Biochemist: Our target is a phospholipid transport system transporter-binding protein from Chitinivorax, or possibly one domain of it. The starting binder is a 92-residue helical minibinder. What does the site look like?
Target sequence: MRISLSGNLTYREAAKVLEQVTEQLTTPETVLDMQAVGDVDSSVIALLLAWMRRANERSIILRCERAPDNVLSLAALYGTESLLPLTGRHE
Starting binder sequence: MKKEYKELKNAVKEVLKVVKKSGKAKDIYEYHDGMLEESMKEGGAFIYYVLSLQHNLVEVYKKANKKNKKELKKLHKKLQKALRKVIIDWLQ

Folding the sequences together gives this model.
Amino acid sequence: MRISLSGNLTYREAAKVLEQVTEQLTTPETVLDMQAVGDVDSSVIALLLAWMRRANERSIILRCERAPDNVLSLAALYGTESLLPLTGRHE
Amino acid sequence: MKKEYKELKNAVKEVLKVVKKSGKAKDIYEYHDGMLEESMKEGGAFIYYVLSLQHNLVEVYKKANKKNKKELKKLHKKLQKALRKVIIDWLQ
Repeated sequence: MRISLSGNLTYREAAKVLEQVTEQLTTPETVLDMQAVGDVDSSVIALLLAWMRRANERSIILRCERAPDNVLSLAALYGTESLLPLTGRHE
Repeated sequence: MKKEYKELKNAVKEVLKVVKKSGKAKDIYEYHDGMLEESMKEGGAFIYYVLSLQHNLVEVYKKANKKNKKELKKLHKKLQKALRKVIIDWLQ
């Protein structure tokens, strides 16, 4: 299953986006496409972690594709890159 | 600047104490301000708070003098380490 994230992933939007995507975590393999993500703050990392936790509880393999540089920069800043399914890791 | 710097240092030190005392995400309980949904409970709100704190550290770092930059860099590394421990536990 493929879920497209779009718009701003900031504090103001976080609660709504959290619920909307969490409800769609229903298939064994789910991809979050982040190409259309706009502005972000620390909420984007918190959202990704919450979705990963929920996917783990549901035995769903969650991956992200096409995360923009602003998301990758925050993941690096927080030291969370290796904990998130964000990048083109070659494994 | 002095007040913001002092408050930031104190907040970081309190987070480090909580992580050291607890050691597990479920024990780091109810440290939230209501910014995220119920699914973030049991450490999720704490994680969000720490991420926001790290961002604030970077903003203060940009404006700090040499002495304060060195101290802030050290606190930031400690916070990253603590956050990773809590996240790893929380995801399992």

Structural biologist: It is mostly helical. Leu49, Ala50, Met52, Arg53 and Leu83 form one patch, Ala46, Leu77 and Tyr78 another, and Tyr11 and Ser43 lie at an edge. The binder covers them with helices 2, 3 and 4, plus a loop residue, Glu42, that pairs with the target's Arg53. Every pose and every binding effect we discuss comes from a structure prediction model's scoring of the interface, not from an experiment. A candidate becomes the reference only if it is predicted to bind better.

Biochemist: Start in helix 3 of the binder. What is the expected binding outcome of Y48H relative to the reference?

Structural biologist: Likely comparable to the reference, which stays as it is. Tyr48 packs against the target's Tyr11, Ser43 and Ala46; His48 keeps Tyr11 and Ala46 but loses Ser43. The binder's Ser52 also loses its hydrogen bond to Ser42. Histidine is still aromatic, which may be why so little changes.

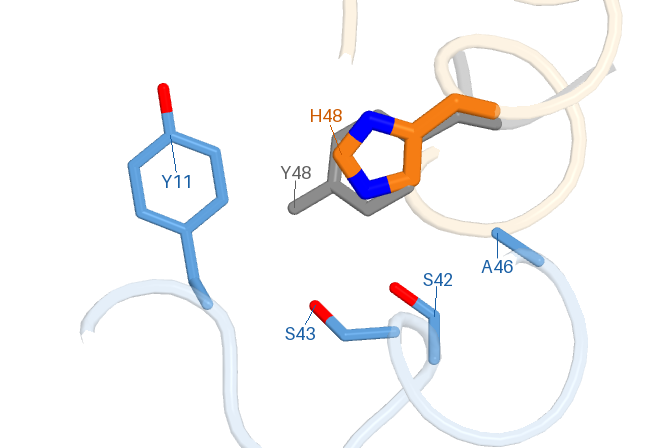
Close-up of Y48H, with the old side chain in gray, the new one in orange and the target's Tyr11, Ser42, Ser43 and Ala46 in blue. Throughout, dashed lines are the polar contacts of just the one model drawn; only those that persist from model to model count as bonds in the text.

Biochemist: Now a pair in helix 4, R84N with I88L. Does it strengthen how the binder holds onto the target?

Structural biologist: No, binding is predicted to get weaker, so neither mutation is kept. In the reference, Arg84 hydrogen-bonds to the target's Ser82 and packs on Leu83, which Ile88 also covers. Neither new side chain is placed confidently. Asparagine is shorter than arginine and may not reach as far, but the pair can't tell us which mutation matters more.

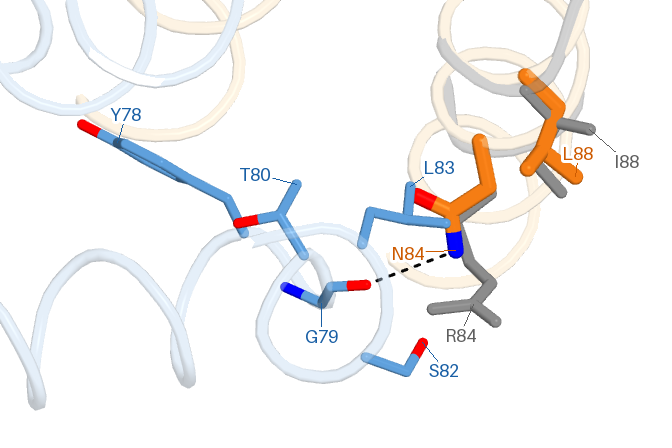
Close-up of R84N and I88L beside the target's Tyr78, Gly79, Thr80, Ser82 and Leu83.

Biochemist: Back to helix 3. What is H55W likely to do to binding?

Structural biologist: Likely nothing, by the model's estimate, and His55 remains. The histidine makes only faint contact with the target's Leu74 and Tyr78, whereas Trp55 rests on Asp41 and Leu74. The larger ring probably finds more surface, yet that brings no predicted gain.

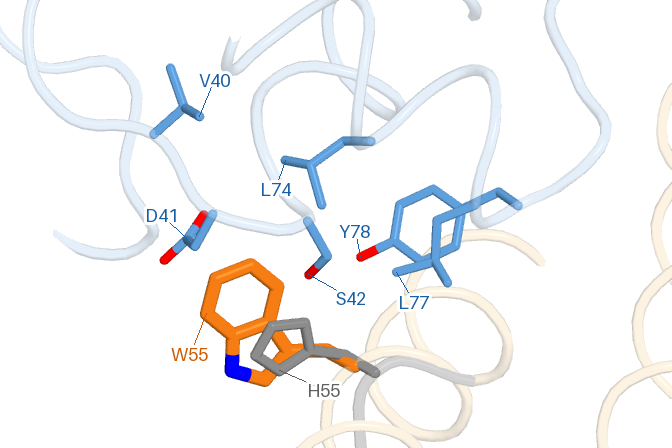
Close-up of H55W with the target's Val40, Asp41, Ser42, Leu74, Leu77 and Tyr78.

Biochemist: One position earlier, does the Q54M variant hold on to the target more tightly?

Structural biologist: Seemingly yes, so the model's preference makes Q54M part of the reference from here on. Both side chains pack on the target's Tyr78, but methionine is nonpolar and probably suits that aromatic ring better. Elsewhere, the binder's Glu37 gains a hydrogen bond to Tyr11 and Gln80 reaches Gly79, while Ser52 loses its bond to Ser42.

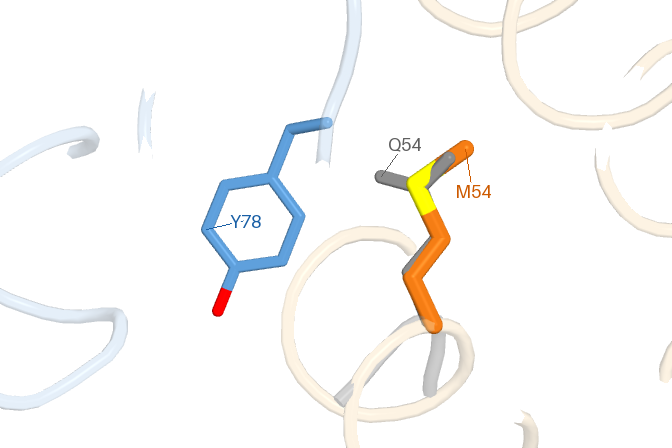
Close-up of Q54M against the target's Tyr78.

Biochemist: With Met54 in place, Y48H comes up again. Does it weaken binding this time?

Structural biologist: Yes, it is predicted to. His48 actually touches more than Tyr48 does here: Tyr11, Ser42 and Ala46, with a hydrogen bond to Ser42, against Tyr11 and Ser43. But Glu37 loses its hydrogen bond to Tyr11, and Met35 its contact with the target's Ala15. Those losses may outweigh the local gain. Tyr48 stays.

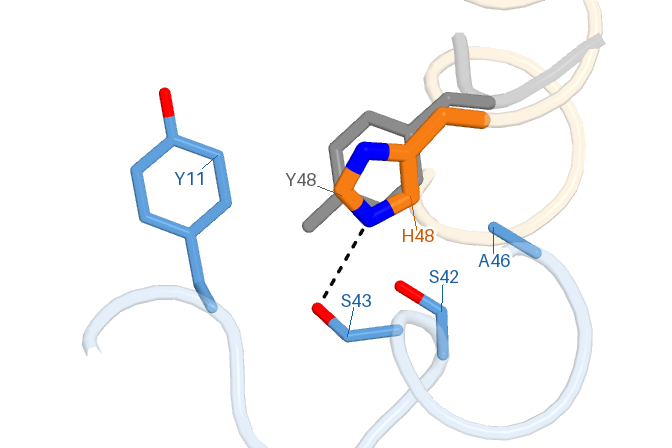
Close-up of Y48H in the Met54 background, with the target's Tyr11, Ser42, Ser43 and Ala46.

Biochemist: In helix 4, what is the expected binding outcome of I87Q relative to the reference?

Structural biologist: Likely impaired, and by a large margin, so Ile87 is retained. Both side chains pack on the target's Leu49 and Leu83, so the contact partners are unchanged. The difference is probably polarity: glutamine puts an amide against two greasy leucines. Helix 2 also loses contacts with Tyr11, Ala14 and Ala15.

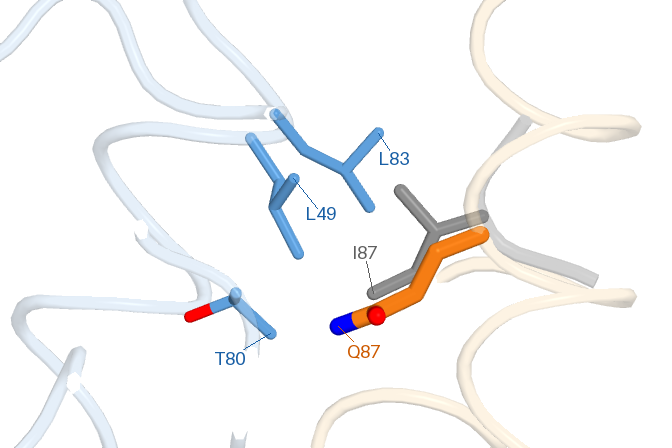
Close-up of I87Q near the target's Leu49, Thr80 and Leu83.

Biochemist: Does M40V, in helix 2, strengthen how the binder holds onto the target?

Structural biologist: No, the prediction is weaker binding, and Met40 stays. Methionine packs on the target's Ala46; valine has no steady contact, probably because it is shorter. Ser52 regains its hydrogen bond to Ser42, but helix 2 loses its contacts with Tyr11, Ala14 and Ala15.

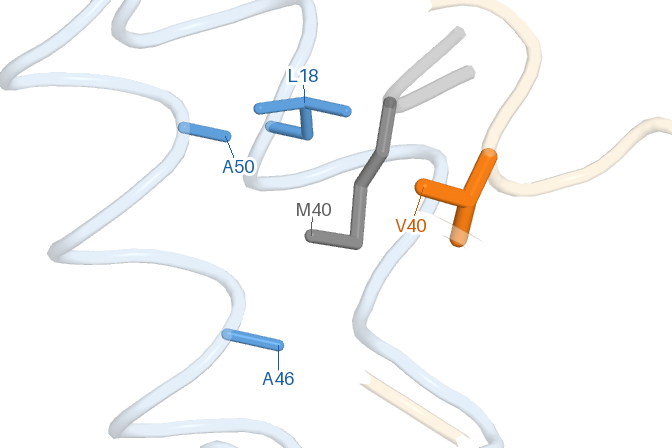
Close-up of M40V with the target's Leu18, Ala46 and Ala50.

Biochemist: Near the end of helix 4, what is L91Y likely to do to binding?

Structural biologist: Likely diminish it severely, so the reference keeps Leu91. That leucine packs on the target's Met52 and Arg53, and its backbone hydrogen-bonds to Asn56. Tyr91 can't be placed with confidence. Its bulk may not fit where leucine does, though an uncertain pose leaves that open.

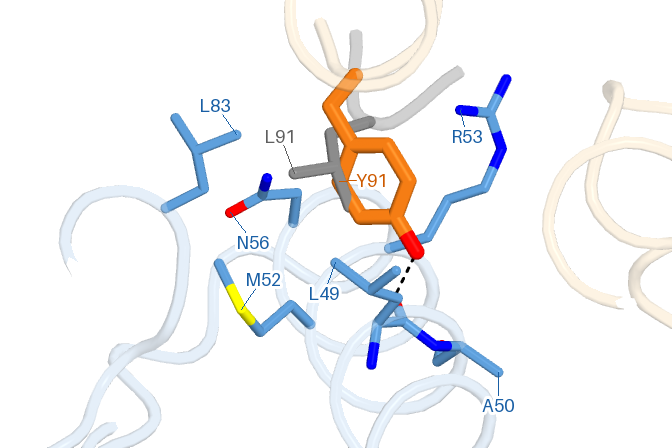
Close-up of L91Y around the target's Leu49, Ala50, Met52, Arg53, Asn56 and Leu83.

Biochemist: Position 40 again. Does the M40D variant hold on to the target more tightly?

Structural biologist: Seemingly not; its predicted grip loosens, and the reference is unchanged. Asp40 gives up methionine's contact with Ala46 and finds no steady one of its own. A short, charged side chain is probably a poor match for an alanine surface. Met35 and Leu36 also come away from Ala15 and Ala14.

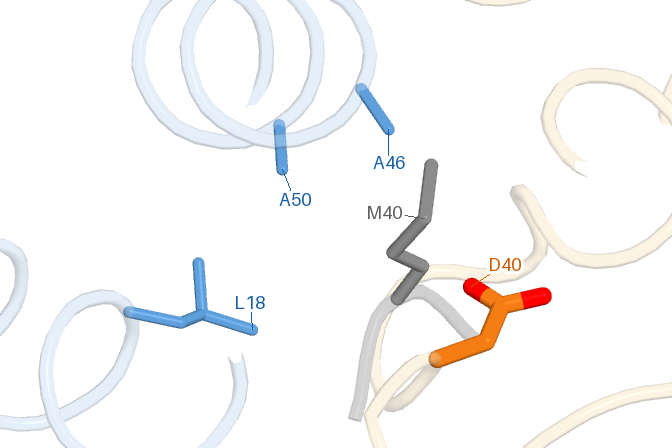
Close-up of M40D with the target's Leu18, Ala46 and Ala50.

Biochemist: In helix 4, does Q80M weaken binding?

Structural biologist: Yes, the model expects a large loss, so Gln80 stays. Its side chain hydrogen-bonds to the backbone of the target's Leu77 and packs on Tyr78 and Gly79. Met80 keeps only Tyr78, and methionine can't readily replace that hydrogen bond, a likely part of the cost. Contacts from Glu37, Met40 and His76 disappear too.

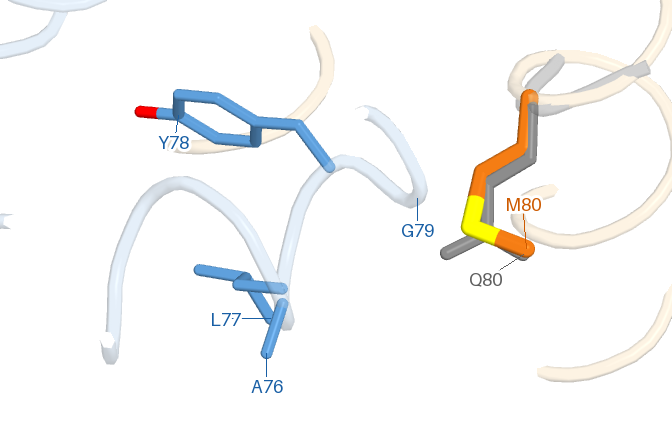
Close-up of Q80M with the target's Ala76, Leu77, Tyr78 and Gly79.

Biochemist: Asparagine keeps the amide. What is the expected binding outcome of Q80N relative to the reference?

Structural biologist: Likely impaired, again by a wide margin, and again the glutamine is kept. Asn80 only grazes Leu77, Tyr78 and Gly79, and the hydrogen bond to Leu77's backbone is gone. Asparagine is shorter, so reach is the probable problem. New contacts from Leu36 and Ser39 to the target's Leu18 don't rescue it.

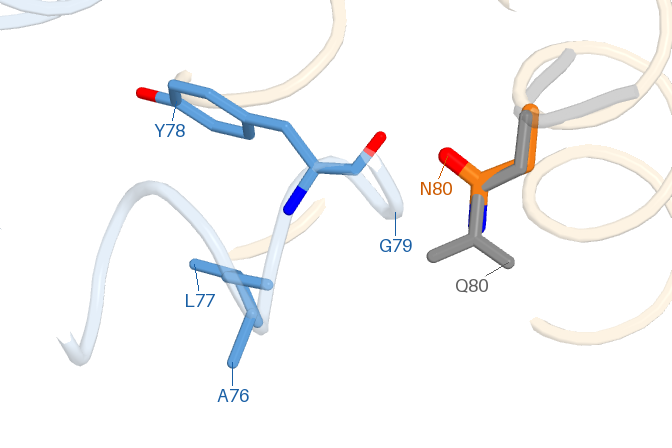
Close-up of Q80N with the target's Ala76, Leu77, Tyr78 and Gly79.

Biochemist: Next, H76K together with W90Q, both in helix 4. Do they strengthen how the binder holds onto the target?

Structural biologist: No, binding is predicted to get much weaker, and both original residues stay. His76 packs on Leu77 and hydrogen-bonds to its backbone. Trp90 packs on Leu49, Ala50 and Arg53, with a backbone hydrogen bond to Arg53. Neither replacement settles confidently. Losing two aromatic rings may hurt, but the shares can't be separated.

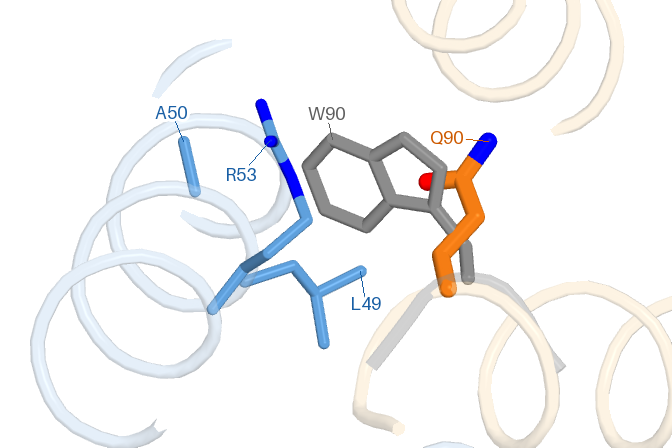
Close-up of W90Q with the target's Leu49, Ala50 and Arg53.

Biochemist: What is Y48H combined with W90Y likely to do to binding?

Structural biologist: Likely diminish it, so the reference takes on neither. Tyr90 keeps all of Trp90's contacts, including the backbone hydrogen bond. His48 touches Tyr11, Ser42, Ser43 and Ala46 and hydrogen-bonds to Ser43. Yet Met35 loses Ala15 and Glu37 loses Tyr11, as with Y48H alone. The contacts don't settle which mutation is responsible.

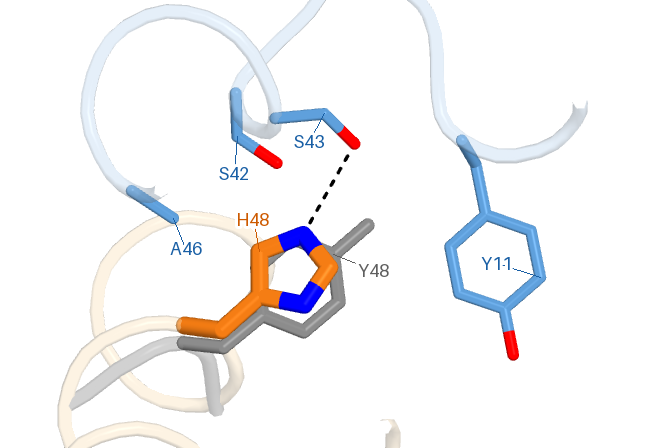
Close-up of Y48H from the Y48H and W90Y pair, with the target's Tyr11, Ser42, Ser43 and Ala46.

Biochemist: In the loop, does the E42S variant hold on to the target more tightly?

Structural biologist: Seemingly not; its grip is predicted to loosen, and Glu42 stays. Glutamate forms a salt bridge with the target's Arg53, while serine has no steady contact. Serine carries no charge to offer the arginine, which probably explains much of the loss. Glu37 and Met40 also lose their contacts with Tyr11 and Ala46.

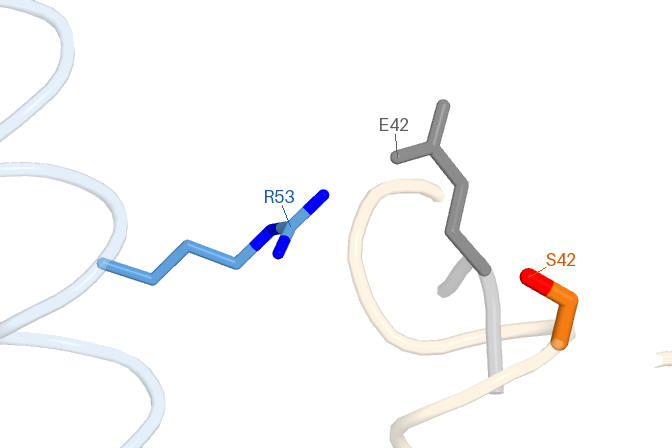
Close-up of E42S beside the target's Arg53.

Biochemist: Another helix 4 pair, R84M with I88A. Does it weaken binding?

Structural biologist: Yes, according to the model, and the reference carries on without it. Met84 still packs on Leu83 but drops arginine's hydrogen bond to the backbone of Gly79. Ala88 loses Ile88's contact with Leu83, probably because it is too small. Again, the blame can't be divided.

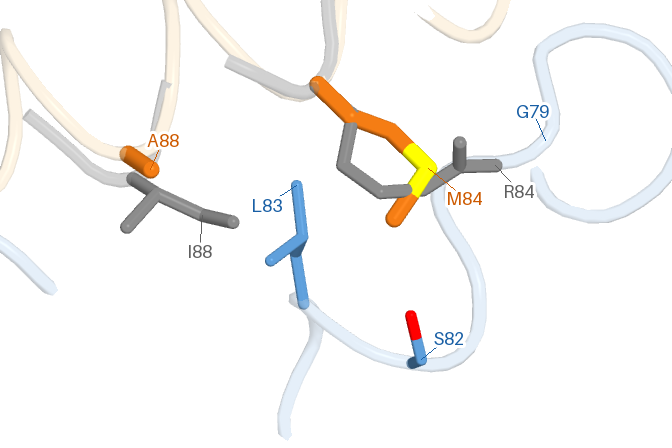
Close-up of R84M and I88A with the target's Gly79, Ser82 and Leu83.

Biochemist: Loop position 42 once more. What is the expected binding outcome of E42R relative to the reference?

Structural biologist: Likely impaired, so glutamate is kept. The salt bridge with Arg53 goes, and Arg42 sits close to the target's Arg54. Two positive charges side by side probably repel. Met35 and Leu36 also lose Ala15 and Ala14.

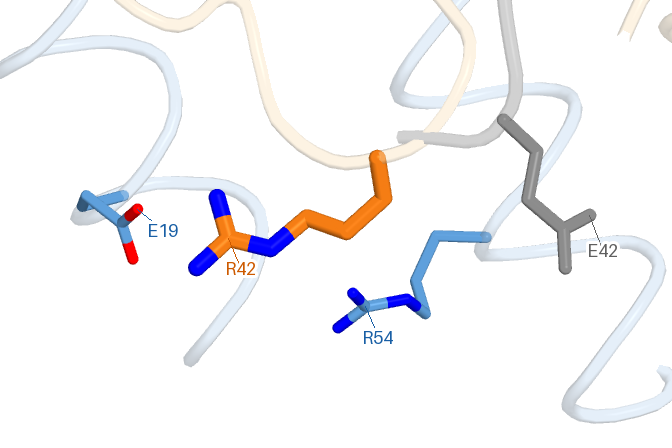
Close-up of E42R with the old binder laid onto the new pose, showing the target's Glu19 and Arg54.

Biochemist: Does E4P, in helix 1, together with W90Y, strengthen how the binder holds onto the target?

Structural biologist: Yes, the predicted gain is large, and both mutations join Q54M in the reference. Position 4 has no steady target contact before or after. Tyr90 keeps Trp90's packing on Leu49, Ala50 and Arg53 and its backbone hydrogen bond. Leu51's backbone gains one to Tyr78, while helix 2 loses Tyr11, Ala14 and Ala15. These contacts don't explain so large a gain, and neither mutation can claim it alone.

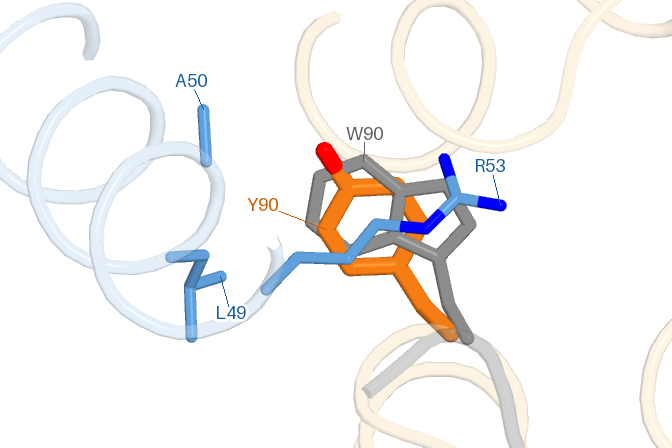
Close-up of W90Y with the target's Leu49, Ala50 and Arg53.

Biochemist: On that new reference, what is K21R with E37D likely to do to binding?

Structural biologist: Likely diminish it greatly, so both are left out. Neither Lys21 nor Glu37 has a steady target contact in this reference. Arg21 has none either, and Asp37 just brushes Leu18. Tyr48 even gains contact with Tyr11. Both swaps preserve charge, and the contacts leave the loss unexplained.

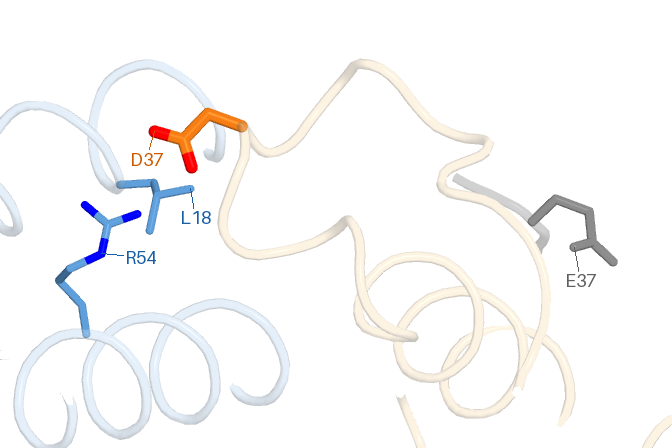
Close-up of E37D with the old binder laid onto the new pose, showing the target's Leu18 and Arg54.

Biochemist: So which design finishes on top?

Structural biologist: The one carrying E4P, Q54M and W90Y, predicted to bind far better than the start.
Final binder sequence: MKKPYKELKNAVKEVLKVVKKSGKAKDIYEYHDGMLEESMKEGGAFIYYVLSLMHNLVEVYKKANKKNKKELKKLHKKLQKALRKVIIDYLQ

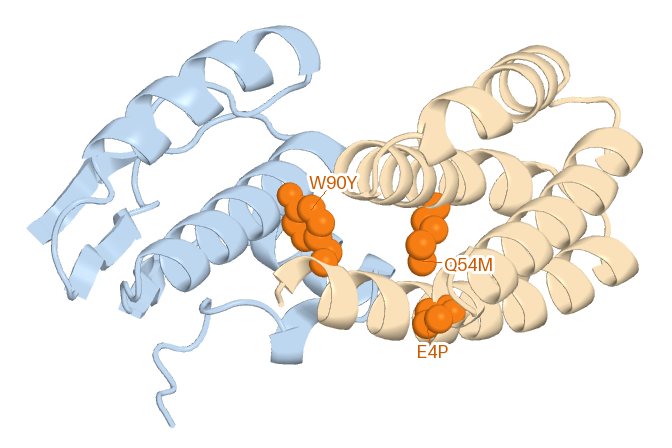
The whole final complex, with the target in pale blue, the binder in pale orange and the side chains that differ from the start as orange spheres.

Biochemist: What does this target want from a binder, then?

Structural biologist: The predictions favor nonpolar side chains over its greasy patches: Ile87 on Leu49 and Leu83, Leu91 by Met52 and Arg53, Met54 on Tyr78, and a long Met40 near Ala46. Position 80 wants both an amide and glutamine's length, since methionine and asparagine each fail badly. Position 42 wants a negative charge facing Arg53; avoid neutral or positive replacements.

Some lessons are softer. Tyr48 looks safer than histidine, which is neutral at first but unfavorable once Met54 is present. Position 90 accepts tyrosine in the best design, though its own contribution is never isolated. Arg84 and Ile88 are best kept together, as are His76 and an aromatic at 90, because those positions were changed in pairs. Position 55 tolerates tryptophan without benefit. And the large effects of the E4P and K21R pairs are a reminder that contacts alone don't account for every prediction.